# Editing a nanobody against archease

The target is archease from Flavobacteriaceae, possibly a single domain of it: MNIRFLAHTADVRMELEGKSLQELYTLAVKGMGEILKKDFCTQSNNFSKNVTVDIHASDYTNLLIDFLSDVLSISYVEKAIFCSVHILEFSEYNIKAEIKGSDVKMFDEEIKAVTYHEANVYKDKEDQIWKTCIIFDI

The starting binder is a 116-residue nanobody: QVQLVESGGGLVQPRGSLRLSCAASGFTSSIRSTSWYRQAPGKEREMVSTIVISSGLTNYSDSVKGRFTISRDNAKNTVYLHMNSLKPEDTAVYYCNAMARGGNPWGQGTQVTVSS

Backbone model:
Amino acid sequence: MNIRFLAHTADVRMELEGKSLQELYTLAVKGMGEILKKDFCTQSNNFSKNVTVDIHASDYTNLLIDFLSDVLSISYVEKAIFCSVHILEFSEYNIKAEIKGSDVKMFDEEIKAVTYHEANVYKDKEDQIWKTCIIFDI
Amino acid sequence: QVQLVESGGGLVQPRGSLRLSCAASGFTSSIRSTSWYRQAPGKEREMVSTIVISSGLTNYSDSVKGRFTISRDNAKNTVYLHMNSLKPEDTAVYYCNAMARGGNPWGQGTQVTVSS
């Protein structure tokens, strides 16, 4: 291997696929939580934090980036990691959701930004699965 | 791209008050949260307070809780830090920082000096 990238000195690339956009968005929140603290959501079974998020954007890609960025901001303000997403309203232009999670004492990683760079939410023509790749600036 | 400009710093007596402003321009609709940080001479930059723009949720460091209040005016794209009961240890350069699409810009800072 002639080139490699190190996560702690560069960015983290999260690749996702889901059978629906709602599943993709839910997995995105869980994946971000895994970066913030490994295994937190899989080891937690009582989510006492509940916050409603209401985001508007121009398309599914920008909507996902803004949604994740809002969840990230709330995670830092609440000192919590969110693991569950209950979607109340969803379209190409908006998501209204309740996010649920638990308090955390310390994050494993600090995410500086959810970047827009090369982000694209699309439905793969061959398998009809929704896919995206999100880059986090660590 | 987002630009932030702080203002409102100055010299104040102990137990006095100041209001700092962080005015945002550019792609302001992409801002998710705005934070105030401060850095005293010889110290590391430390978080003071954060506000989530959409929800109004706030957080404060223990050193300022009960004395400082962060607030927003979304119509003016401005976040305020209301500082009351100021102490000499609050002397620092105060910076605002945003979490926004495309980056986390910093302002240039505003000096707050609390003298006895």
């Amino acid at each position: 291997m002639n080139i490699r990238f190190l996560a702690h000195t560069a960015d983290v690339r999260m690749e996702l696929e889901g059978k629906s956009l709602q599943e993709l968005y839910t997995l995105a929140v869980k994946g971000m939580g895994e970066i913030l603290k490994k295994d937190f959501c899989t080891q937690s079974n009582n989510f006492s934090k509940n916050v409603t998020v209401d985001i508007h954007a121009s398309d599914y890609t920008n909507l996902l980036i803004d949604f994740l960025s809002d969840v990230l901001s709330i995670s830092y303000v609440e000192k919590a990691i969110f693991c569950s997403v209950h979607i109340l309203e969803f379209s190409e232009y908006n998501i209204k959701a309740e996010i649920k999670g638990s308090d955390v004492k310390m994050f494993d990683e600090e995410i500086k930004a959810v970047t827009y760079h090369e982000a694209n939410v699309y439905k793969d023509k061959e398998d009809q699965i929704w896919k995206t790749c999100i880059i986090f600036d660590i | 791209q987002v630009q932030l400009v702080e203002s409102g710093g100055g010299l104040v007596q102990p137990r006095g008050s100041l209001r700092l402003s962080c005015a945002a321009s550019g792609f302001t609709s992409s801002i998710r949260s705005t934070s105030w940080y401060r850095q005293a001479p010889g110290k590391e930059r430390e978080m003071v307070s954060t506000i989530v723009i959409s929800s109004g949720l706030t957080n404060y460091s223990d050193s300022v809780k009960g004395r400082f209040t962060i607030s927003r005016d979304n119509a003016k794209n401005t976040v305020y830090l209301h500082m009351n009961s100021l102490k000499p240890e609050d002397t620092a350069v105060y910076y605002c920082n945003a979490m926004a699409r495309g980056g986390n810009p910093w302002g240039q800072g505003t000096q707050v000096t609390v003298s006895s």

The site centers on a helical stretch of the target, running from Asn62 and acidic Asp66 and Asp70, past Ser69 and Ser73, to hydrophobic Leu72, Ile74 and Val77. Strand residues 51–53 and 112–114 and the loop residue Tyr116 flank it.

Numbering is sequential along each chain, with no antibody scheme, and every edit is in the binder. All structures and binding outcomes here are computed, not measured.

## 1. Leu57Ser

Problem: Leu57, in CDR2, rests against the target's Val51, Ile74 and Glu78. What happens with a small, polar serine?

Solution: Predicted affinity falls sharply. Serine only grazes target Val77 and Glu78, probably leaving uncovered the hydrophobic surface that leucine buries.

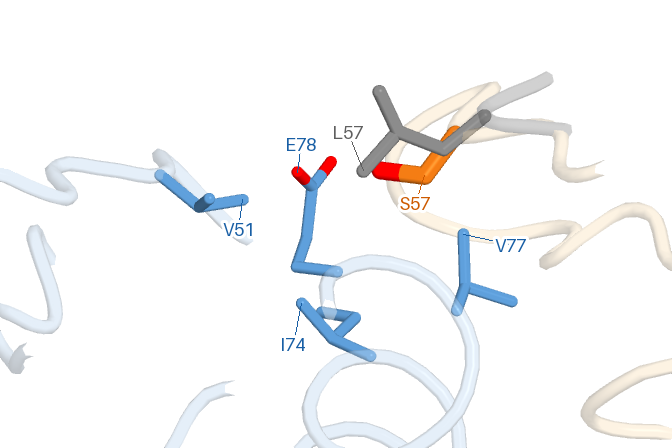
Leu57Ser near target Val51, Ile74, Val77 and Glu78, with the old side chain gray, the new one orange and target residues blue. These views use one predicted model apiece and draw its polar contacts as dashes; the description keeps to bonds found in a majority of the models.

## 2. Asn104Asp

Problem: Asn104, in CDR3, hydrogen-bonds to the backbone of target Lys112. How does its charged counterpart compare?

Solution: It comes out far behind in the prediction. The bond disappears and aspartate hardly reaches Lys112. Asparagine can donate a hydrogen bond while aspartate can only accept, which may be the difference.

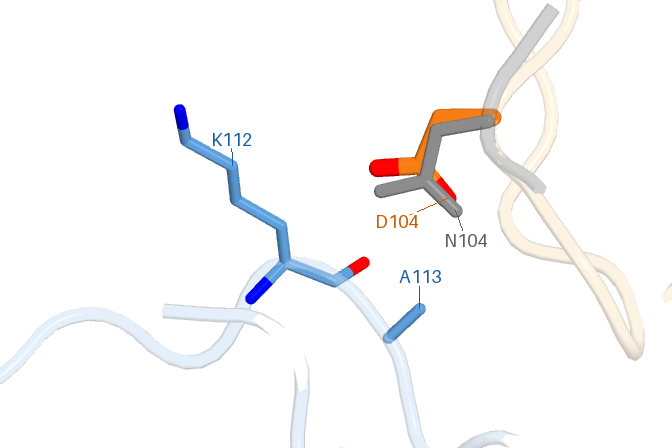
Asn104Asp beside target Lys112 and Ala113.

## 3. Ser33Asn

Problem: Ser33, in CDR1, hydrogen-bonds to target Ser73. What does a longer polar side chain do?

Solution: Predicted affinity holds about level. Asparagine keeps the bond and leans on Ser73, while binder Met99 picks up target Ser69. The added contact brings no evident benefit, so the starting design remains the running best.

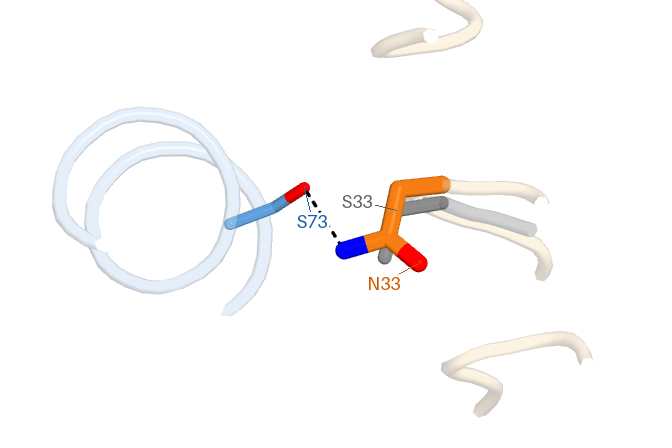
Ser33Asn beside target Ser73.

## 4. Asn59Thr

Problem: Asn59, in CDR2, touches target Val77 and hydrogen-bonds to its backbone. How does threonine fare there?

Solution: The candidate comes out behind in the prediction. Threonine still touches Val77 but loses the hydrogen bond, likely because its hydroxyl has less reach than asparagine's amide.

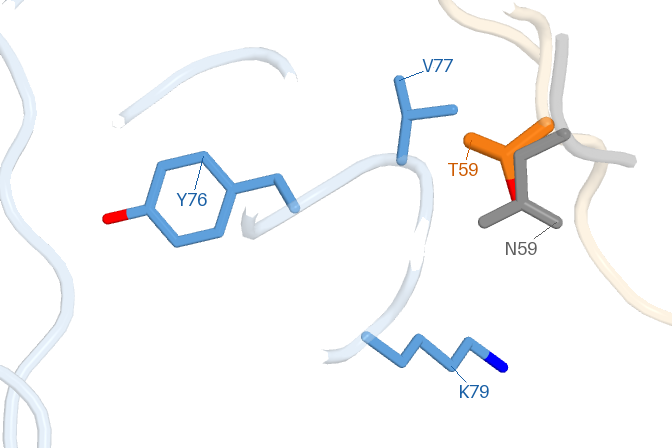
Asn59Thr near target Tyr76, Val77 and Lys79.

## 5. Ser33Asp+Asn104Asp

Problem: Ser33 bonds to target Ser73, and Asn104 to the backbone of target Lys112. What if both become aspartate?

Solution: Predicted affinity drops steeply, and the binder cannot be placed reliably enough to read its contacts. Asn104Asp is already costly alone, so the share due to Ser33Asp is unknown.

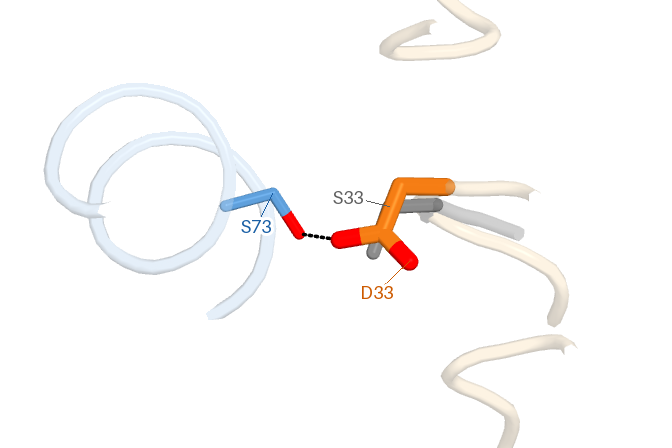
Ser33Asp beside target Ser73.

## 6. Arg32Trp

Problem: Arg32, in CDR1, touches target Ser69 and forms a salt bridge with Asp70. What comes of trading its charge for a large ring?

Solution: Predicted affinity rises, and this candidate becomes the running best. Tryptophan spreads across target Asp66, Ser69, Asp70 and Tyr116. That broad coverage appears to outweigh losing the salt bridge and binder Ser33's bond to target Ser73.

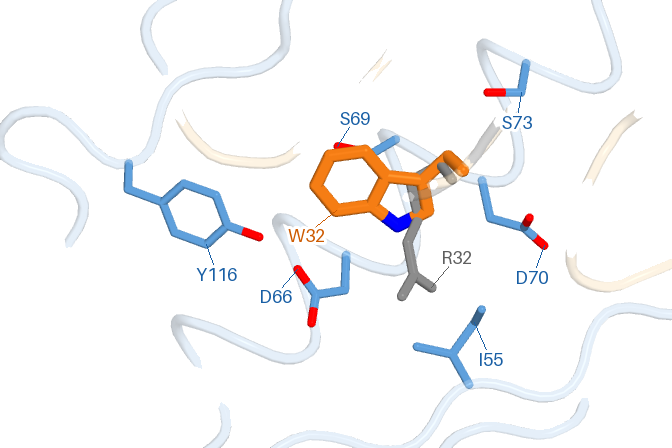
Arg32Trp among target Asp66, Ser69, Asp70 and Tyr116.

## 7. Ser55Val

Problem: Ser55, in CDR2, has no consistent contact with the target. Does valine change anything?

Solution: It comes out ahead in the prediction and joins Trp32 in the running best. Valine settles against target Val51 and Ile74, while binder Leu57 lets go of Ile74. A compact hydrophobic group seems well matched to this nonpolar patch.

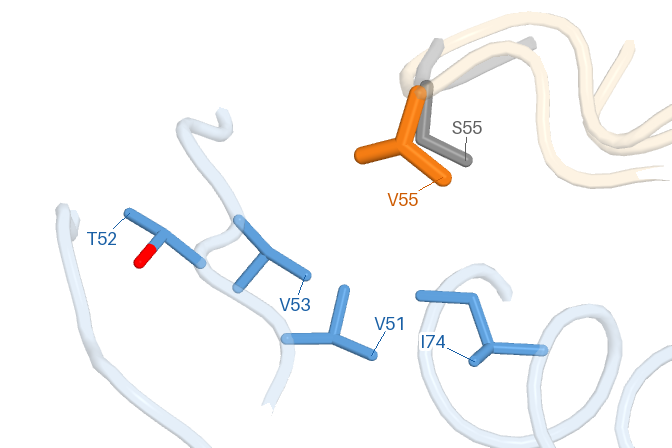
Ser55Val near target Val51, Val53 and Ile74.

## 8. Ser33Ala+Met99Tyr

Problem: Ser33 now only brushes target Ser73, while Met99, in CDR3, lies against target Leu72 and Ser73. What happens when one shrinks and the other becomes aromatic?

Solution: Predicted affinity is essentially unchanged, and neither edit is kept. Alanine stays marginal. Tyrosine contacts target Ser69, Leu72 and Ala113, and hydrogen-bonds to Ser69 and the Val114 backbone. These contacts do not explain the flat result, and the edits could be offsetting each other.

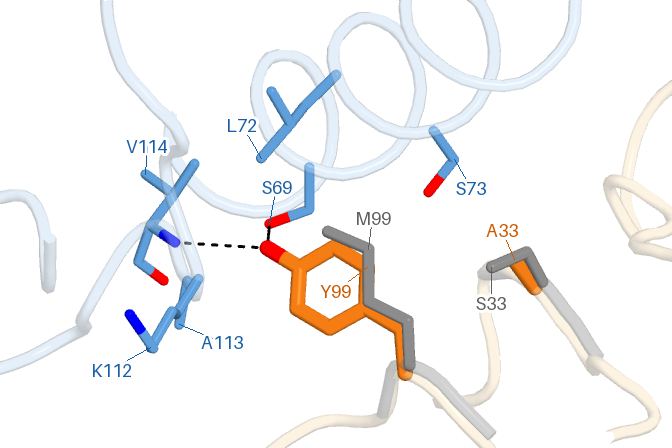
Ser33Ala+Met99Tyr near target Ser69, Leu72, Ser73, Ala113 and Val114.

## 9. Ser54Arg

Problem: Binder Ser54, in CDR2, hydrogen-bonds to target Asp70. How does a long, positive side chain do beside that acid?

Solution: Predicted affinity falls a long way. Arginine forms no salt bridge with Asp70 and instead lies against target Ile55. It is probably too long for a position where serine's short hydroxyl meets the acid directly.

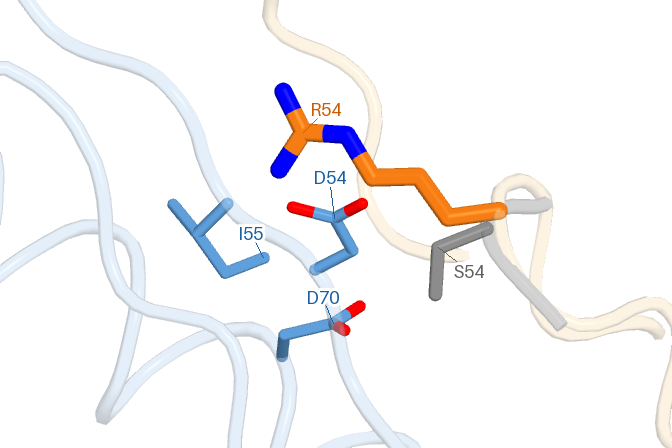
Ser54Arg near target Asp54, Ile55 and Asp70.

## 10. Val55Tyr

Problem: Binder Val55 sits against target Val51 and Ile74. What does a larger, aromatic residue do?

Solution: The prediction puts it far behind. Tyrosine touches target Val53, Asp70 and Ile74, and hydrogen-bonds to Asp70 and the Asp54 backbone. Binder Leu57 regains Ile74, but binder Ser54 loses its bond to Asp70. The ring may disrupt a fit worth more than the contacts it adds.

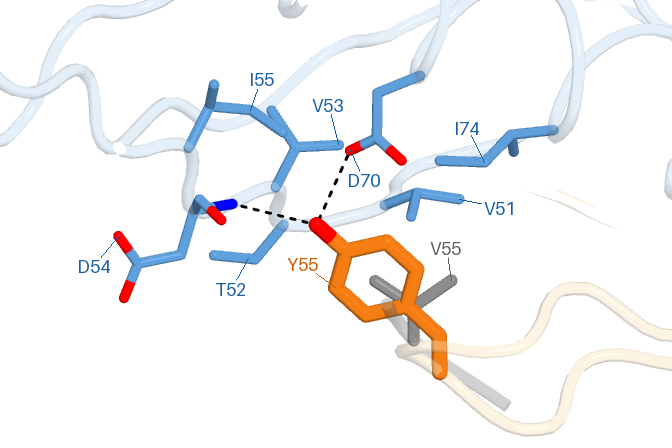
Val55Tyr among target Val51, Val53, Asp54, Asp70 and Ile74.

## 11. Trp32Arg+Ile53Leu

Problem: Trp32 covers target Asp66, Ser69 and Asp70, while binder Ile53, in CDR2, has no regular contact. What follows from restoring arginine and swapping in leucine?

Solution: The prediction is roughly a tie, so the running best stands. Arginine touches Asp66 and Ser69 and remakes the Asp70 salt bridge, while leucine stays off the target. Binder Ser33 and Leu57 regain target Ser73 and Ile74 respectively, and binder Arg101 loses a hydrogen bond to target Tyr116. Tryptophan's earlier advantage may depend on its surroundings, though the paired edit leaves this open.

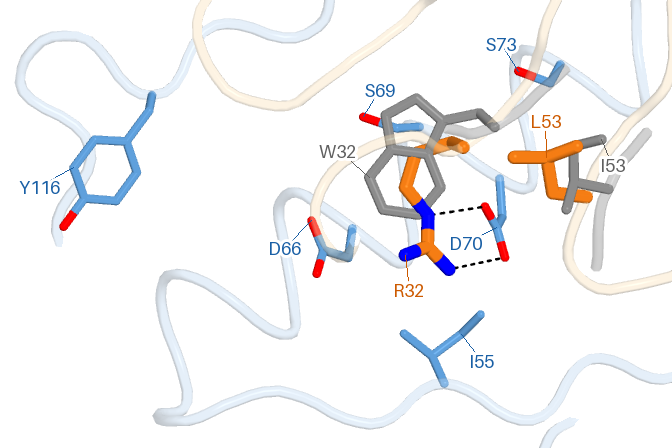
Trp32Arg+Ile53Leu, with target Asp66, Ser69, Asp70 and Tyr116.

## 12. Ser33Asn

Problem: Ser33 makes only glancing contact with target Ser73. How does asparagine fare with Trp32 and Val55 in place?

Solution: Again, predicted affinity hardly moves, and the edit is dropped. Asparagine touches and hydrogen-bonds to Ser73, and binder Trp32's backbone bonds to it too. Such bonds may do little more than replace those made with water.

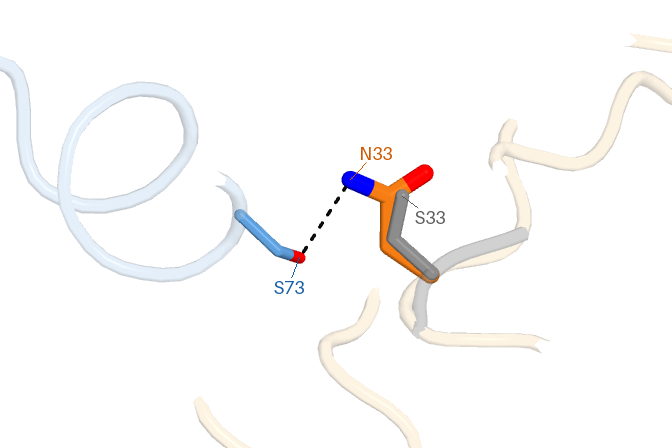
Ser33Asn next to target Ser73.

## 13. Met99Phe

Problem: Met99 touches target Leu72 and Ser73. What does a ring without a hydroxyl do here?

Solution: The candidate draws level in the prediction, and methionine stays. Phenylalanine keeps those contacts and adds target Ser69. There seems to be room for a ring, but little reward for bulk alone.

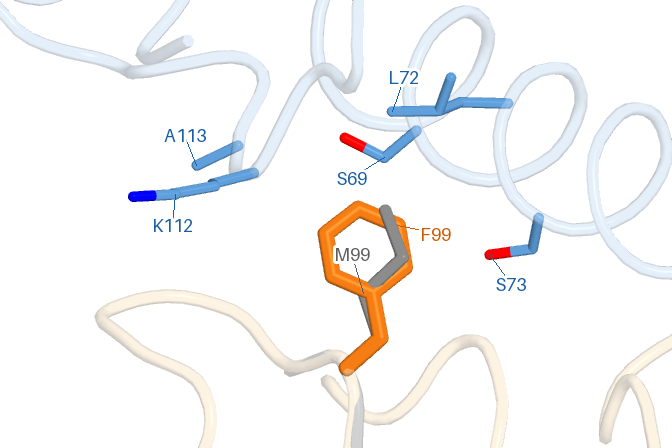
Met99Phe near target Ser69, Leu72 and Ser73.

## 14. Ser33Arg

Problem: Ser33 sits just within reach of target Ser73. What if it becomes arginine?

Solution: Predicted affinity falls. Arginine lies along target Ser73 and Tyr76 without finding an acidic partner. Confining a large charged group there may cost more than the contact returns.

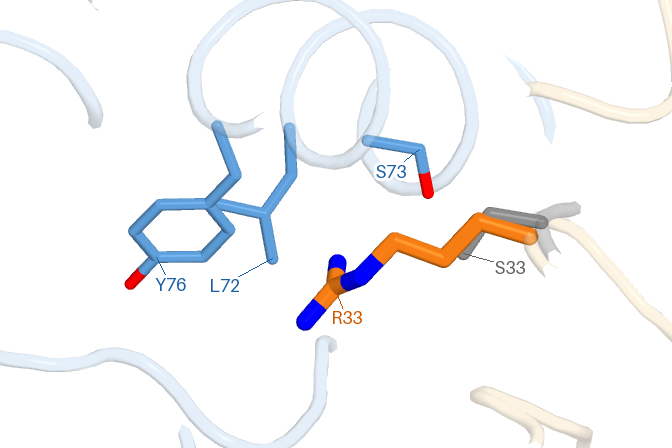
Ser33Arg near target Leu72, Ser73 and Tyr76.

## 15. Trp32Tyr+Met99Tyr

Problem: Trp32 lies over target Asp66, Ser69 and Asp70, and Met99 against Leu72 and Ser73. How does tyrosine at both positions compare?

Solution: The pair comes out ahead in the prediction and becomes the running best. Tyr32 touches target Asp66 and Ser69 and hydrogen-bonds to Asp66. Tyr99 contacts Ser69, Leu72 and Ala113, bonding to Ser69 and the Val114 backbone, and binder Arg101 gains contact with target Asn62.

Rings tipped with hydroxyls plausibly suit this partly polar surface. Neither edit can take the credit alone, however: Tyr99 makes the same contacts alongside Ala33 with no net gain, and Trp32Tyr is not tried separately.

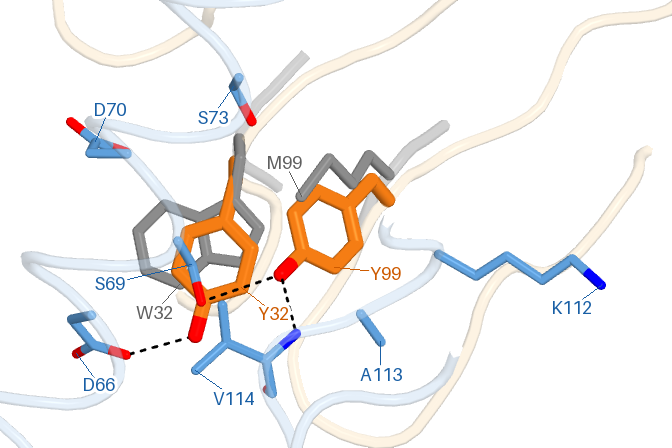
Trp32Tyr+Met99Tyr among target Asp66, Ser69, Ala113 and Val114.

## 16. Tyr32Arg+Leu57Tyr

Problem: Tyr32 touches target Ser69 and bonds to Asp66, while Leu57 meets target Val51 and Glu78. What do arginine and tyrosine do in their places?

Solution: Predicted affinity declines. Arginine still touches Asp66 and Ser69 but trades the Asp66 hydrogen bond for an Asp70 salt bridge. Tyr57 keeps leucine's partners, and binder Asn104 recovers its bond to the target's Lys112 backbone. The contacts offer no clear cause, and either edit could be responsible.

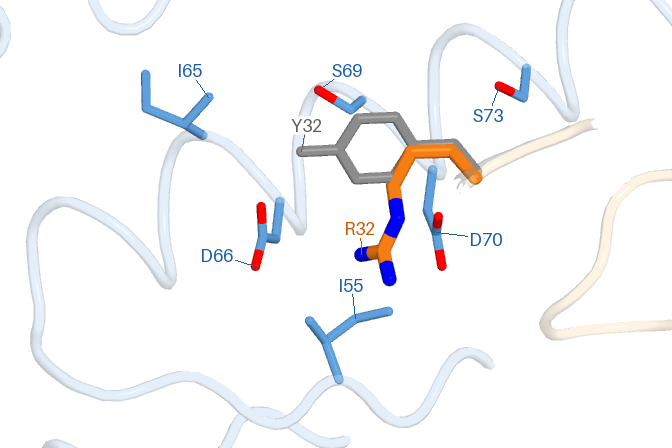
Tyr32Arg near target Asp66, Ser69 and Asp70.

## 17. Tyr32Ser

Problem: Tyr32 rests on target Asp66 and Ser69, hydrogen-bonding to the former. What happens with the hydroxyl but no ring?

Solution: This candidate trails far behind in the prediction. Serine keeps Ser69 and, like binder Ser33, bonds to target Ser73, but it loses Asp66. Binder Arg101 also loses its hydrogen bond to target Asn62. Position 32 apparently needs enough length to reach Asp66 or Asp70, which arginine, tryptophan and tyrosine all have.

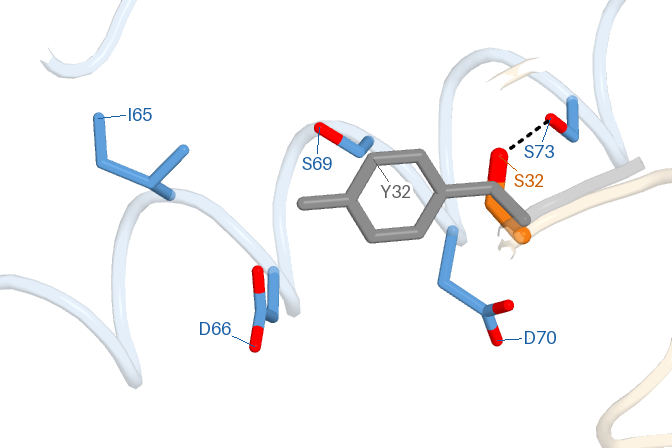
Tyr32Ser near target Asp66, Ser69, Asp70 and Ser73.

## 18. Val52Phe

Problem: Binder Val52, in CDR2, nestles against target Ser73, Ile74 and Val77. What does a bigger hydrophobic side chain do?

Solution: Predicted affinity plunges, and no dependable binding arrangement emerges. With no contacts to inspect, crowding against the helix is a plausible but unconfirmed explanation.

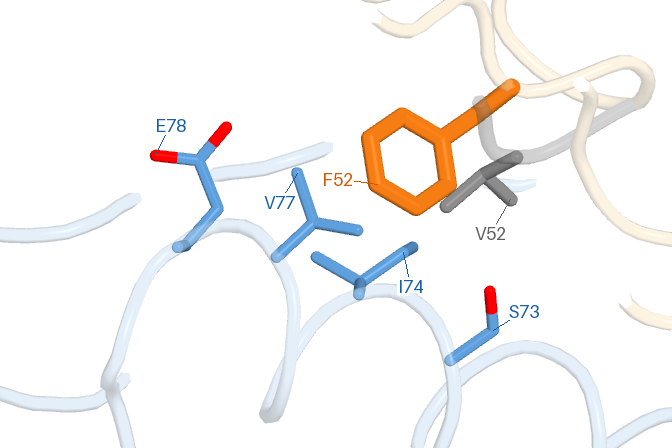
Val52Phe near target Ser73, Ile74 and Val77.

## The final design

The overall best is candidate 15, which differs from the start by Arg32Tyr+Ser55Val+Met99Tyr. It comes out far ahead of the start in the prediction, with a confidently modelled interface.

Its sequence is: QVQLVESGGGLVQPRGSLRLSCAASGFTSSIYSTSWYRQAPGKEREMVSTIVISVGLTNYSDSVKGRFTISRDNAKNTVYLHMNSLKPEDTAVYYCNAYARGGNPWGQGTQVTVSS

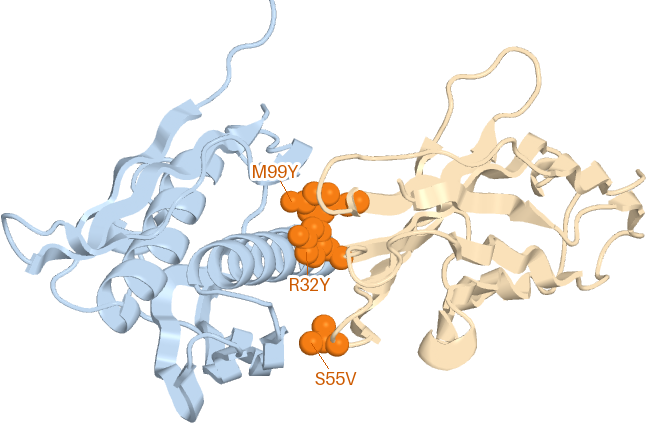
The final complex, with the target pale blue, the binder pale orange and the side chains that differ from the start as orange spheres.

## What this target wants from a binder

Over the target's Val51, Ile74 and Val77, the predictions favor modestly sized hydrophobic residues: Val52, Val55 and Leu57, with Thr50 also touching Val77. They favor precise polar partners alongside, namely a short Ser54 for target Asp70 and Asn59 for the Val77 backbone.

Around target Asp66 and Ser69, they favor a large residue at binder position 32, with Tyr32 and Tyr99 the best combination tried. Binder Arg101, never edited, forms a salt bridge with Asp66 and contacts target Asn62 and Tyr116. Position 33 accepts serine or asparagine about equally.

The predictions argue against bulky rings at binder positions 52 and 55, serine at 32 or 57, arginine at 33 or 54, and threonine at 59. They also disfavor aspartate at 104, although Asn104's backbone bond is not a steady feature of the final interface. Throughout, they reward a side chain that suits its patch more reliably than one that simply adds contacts.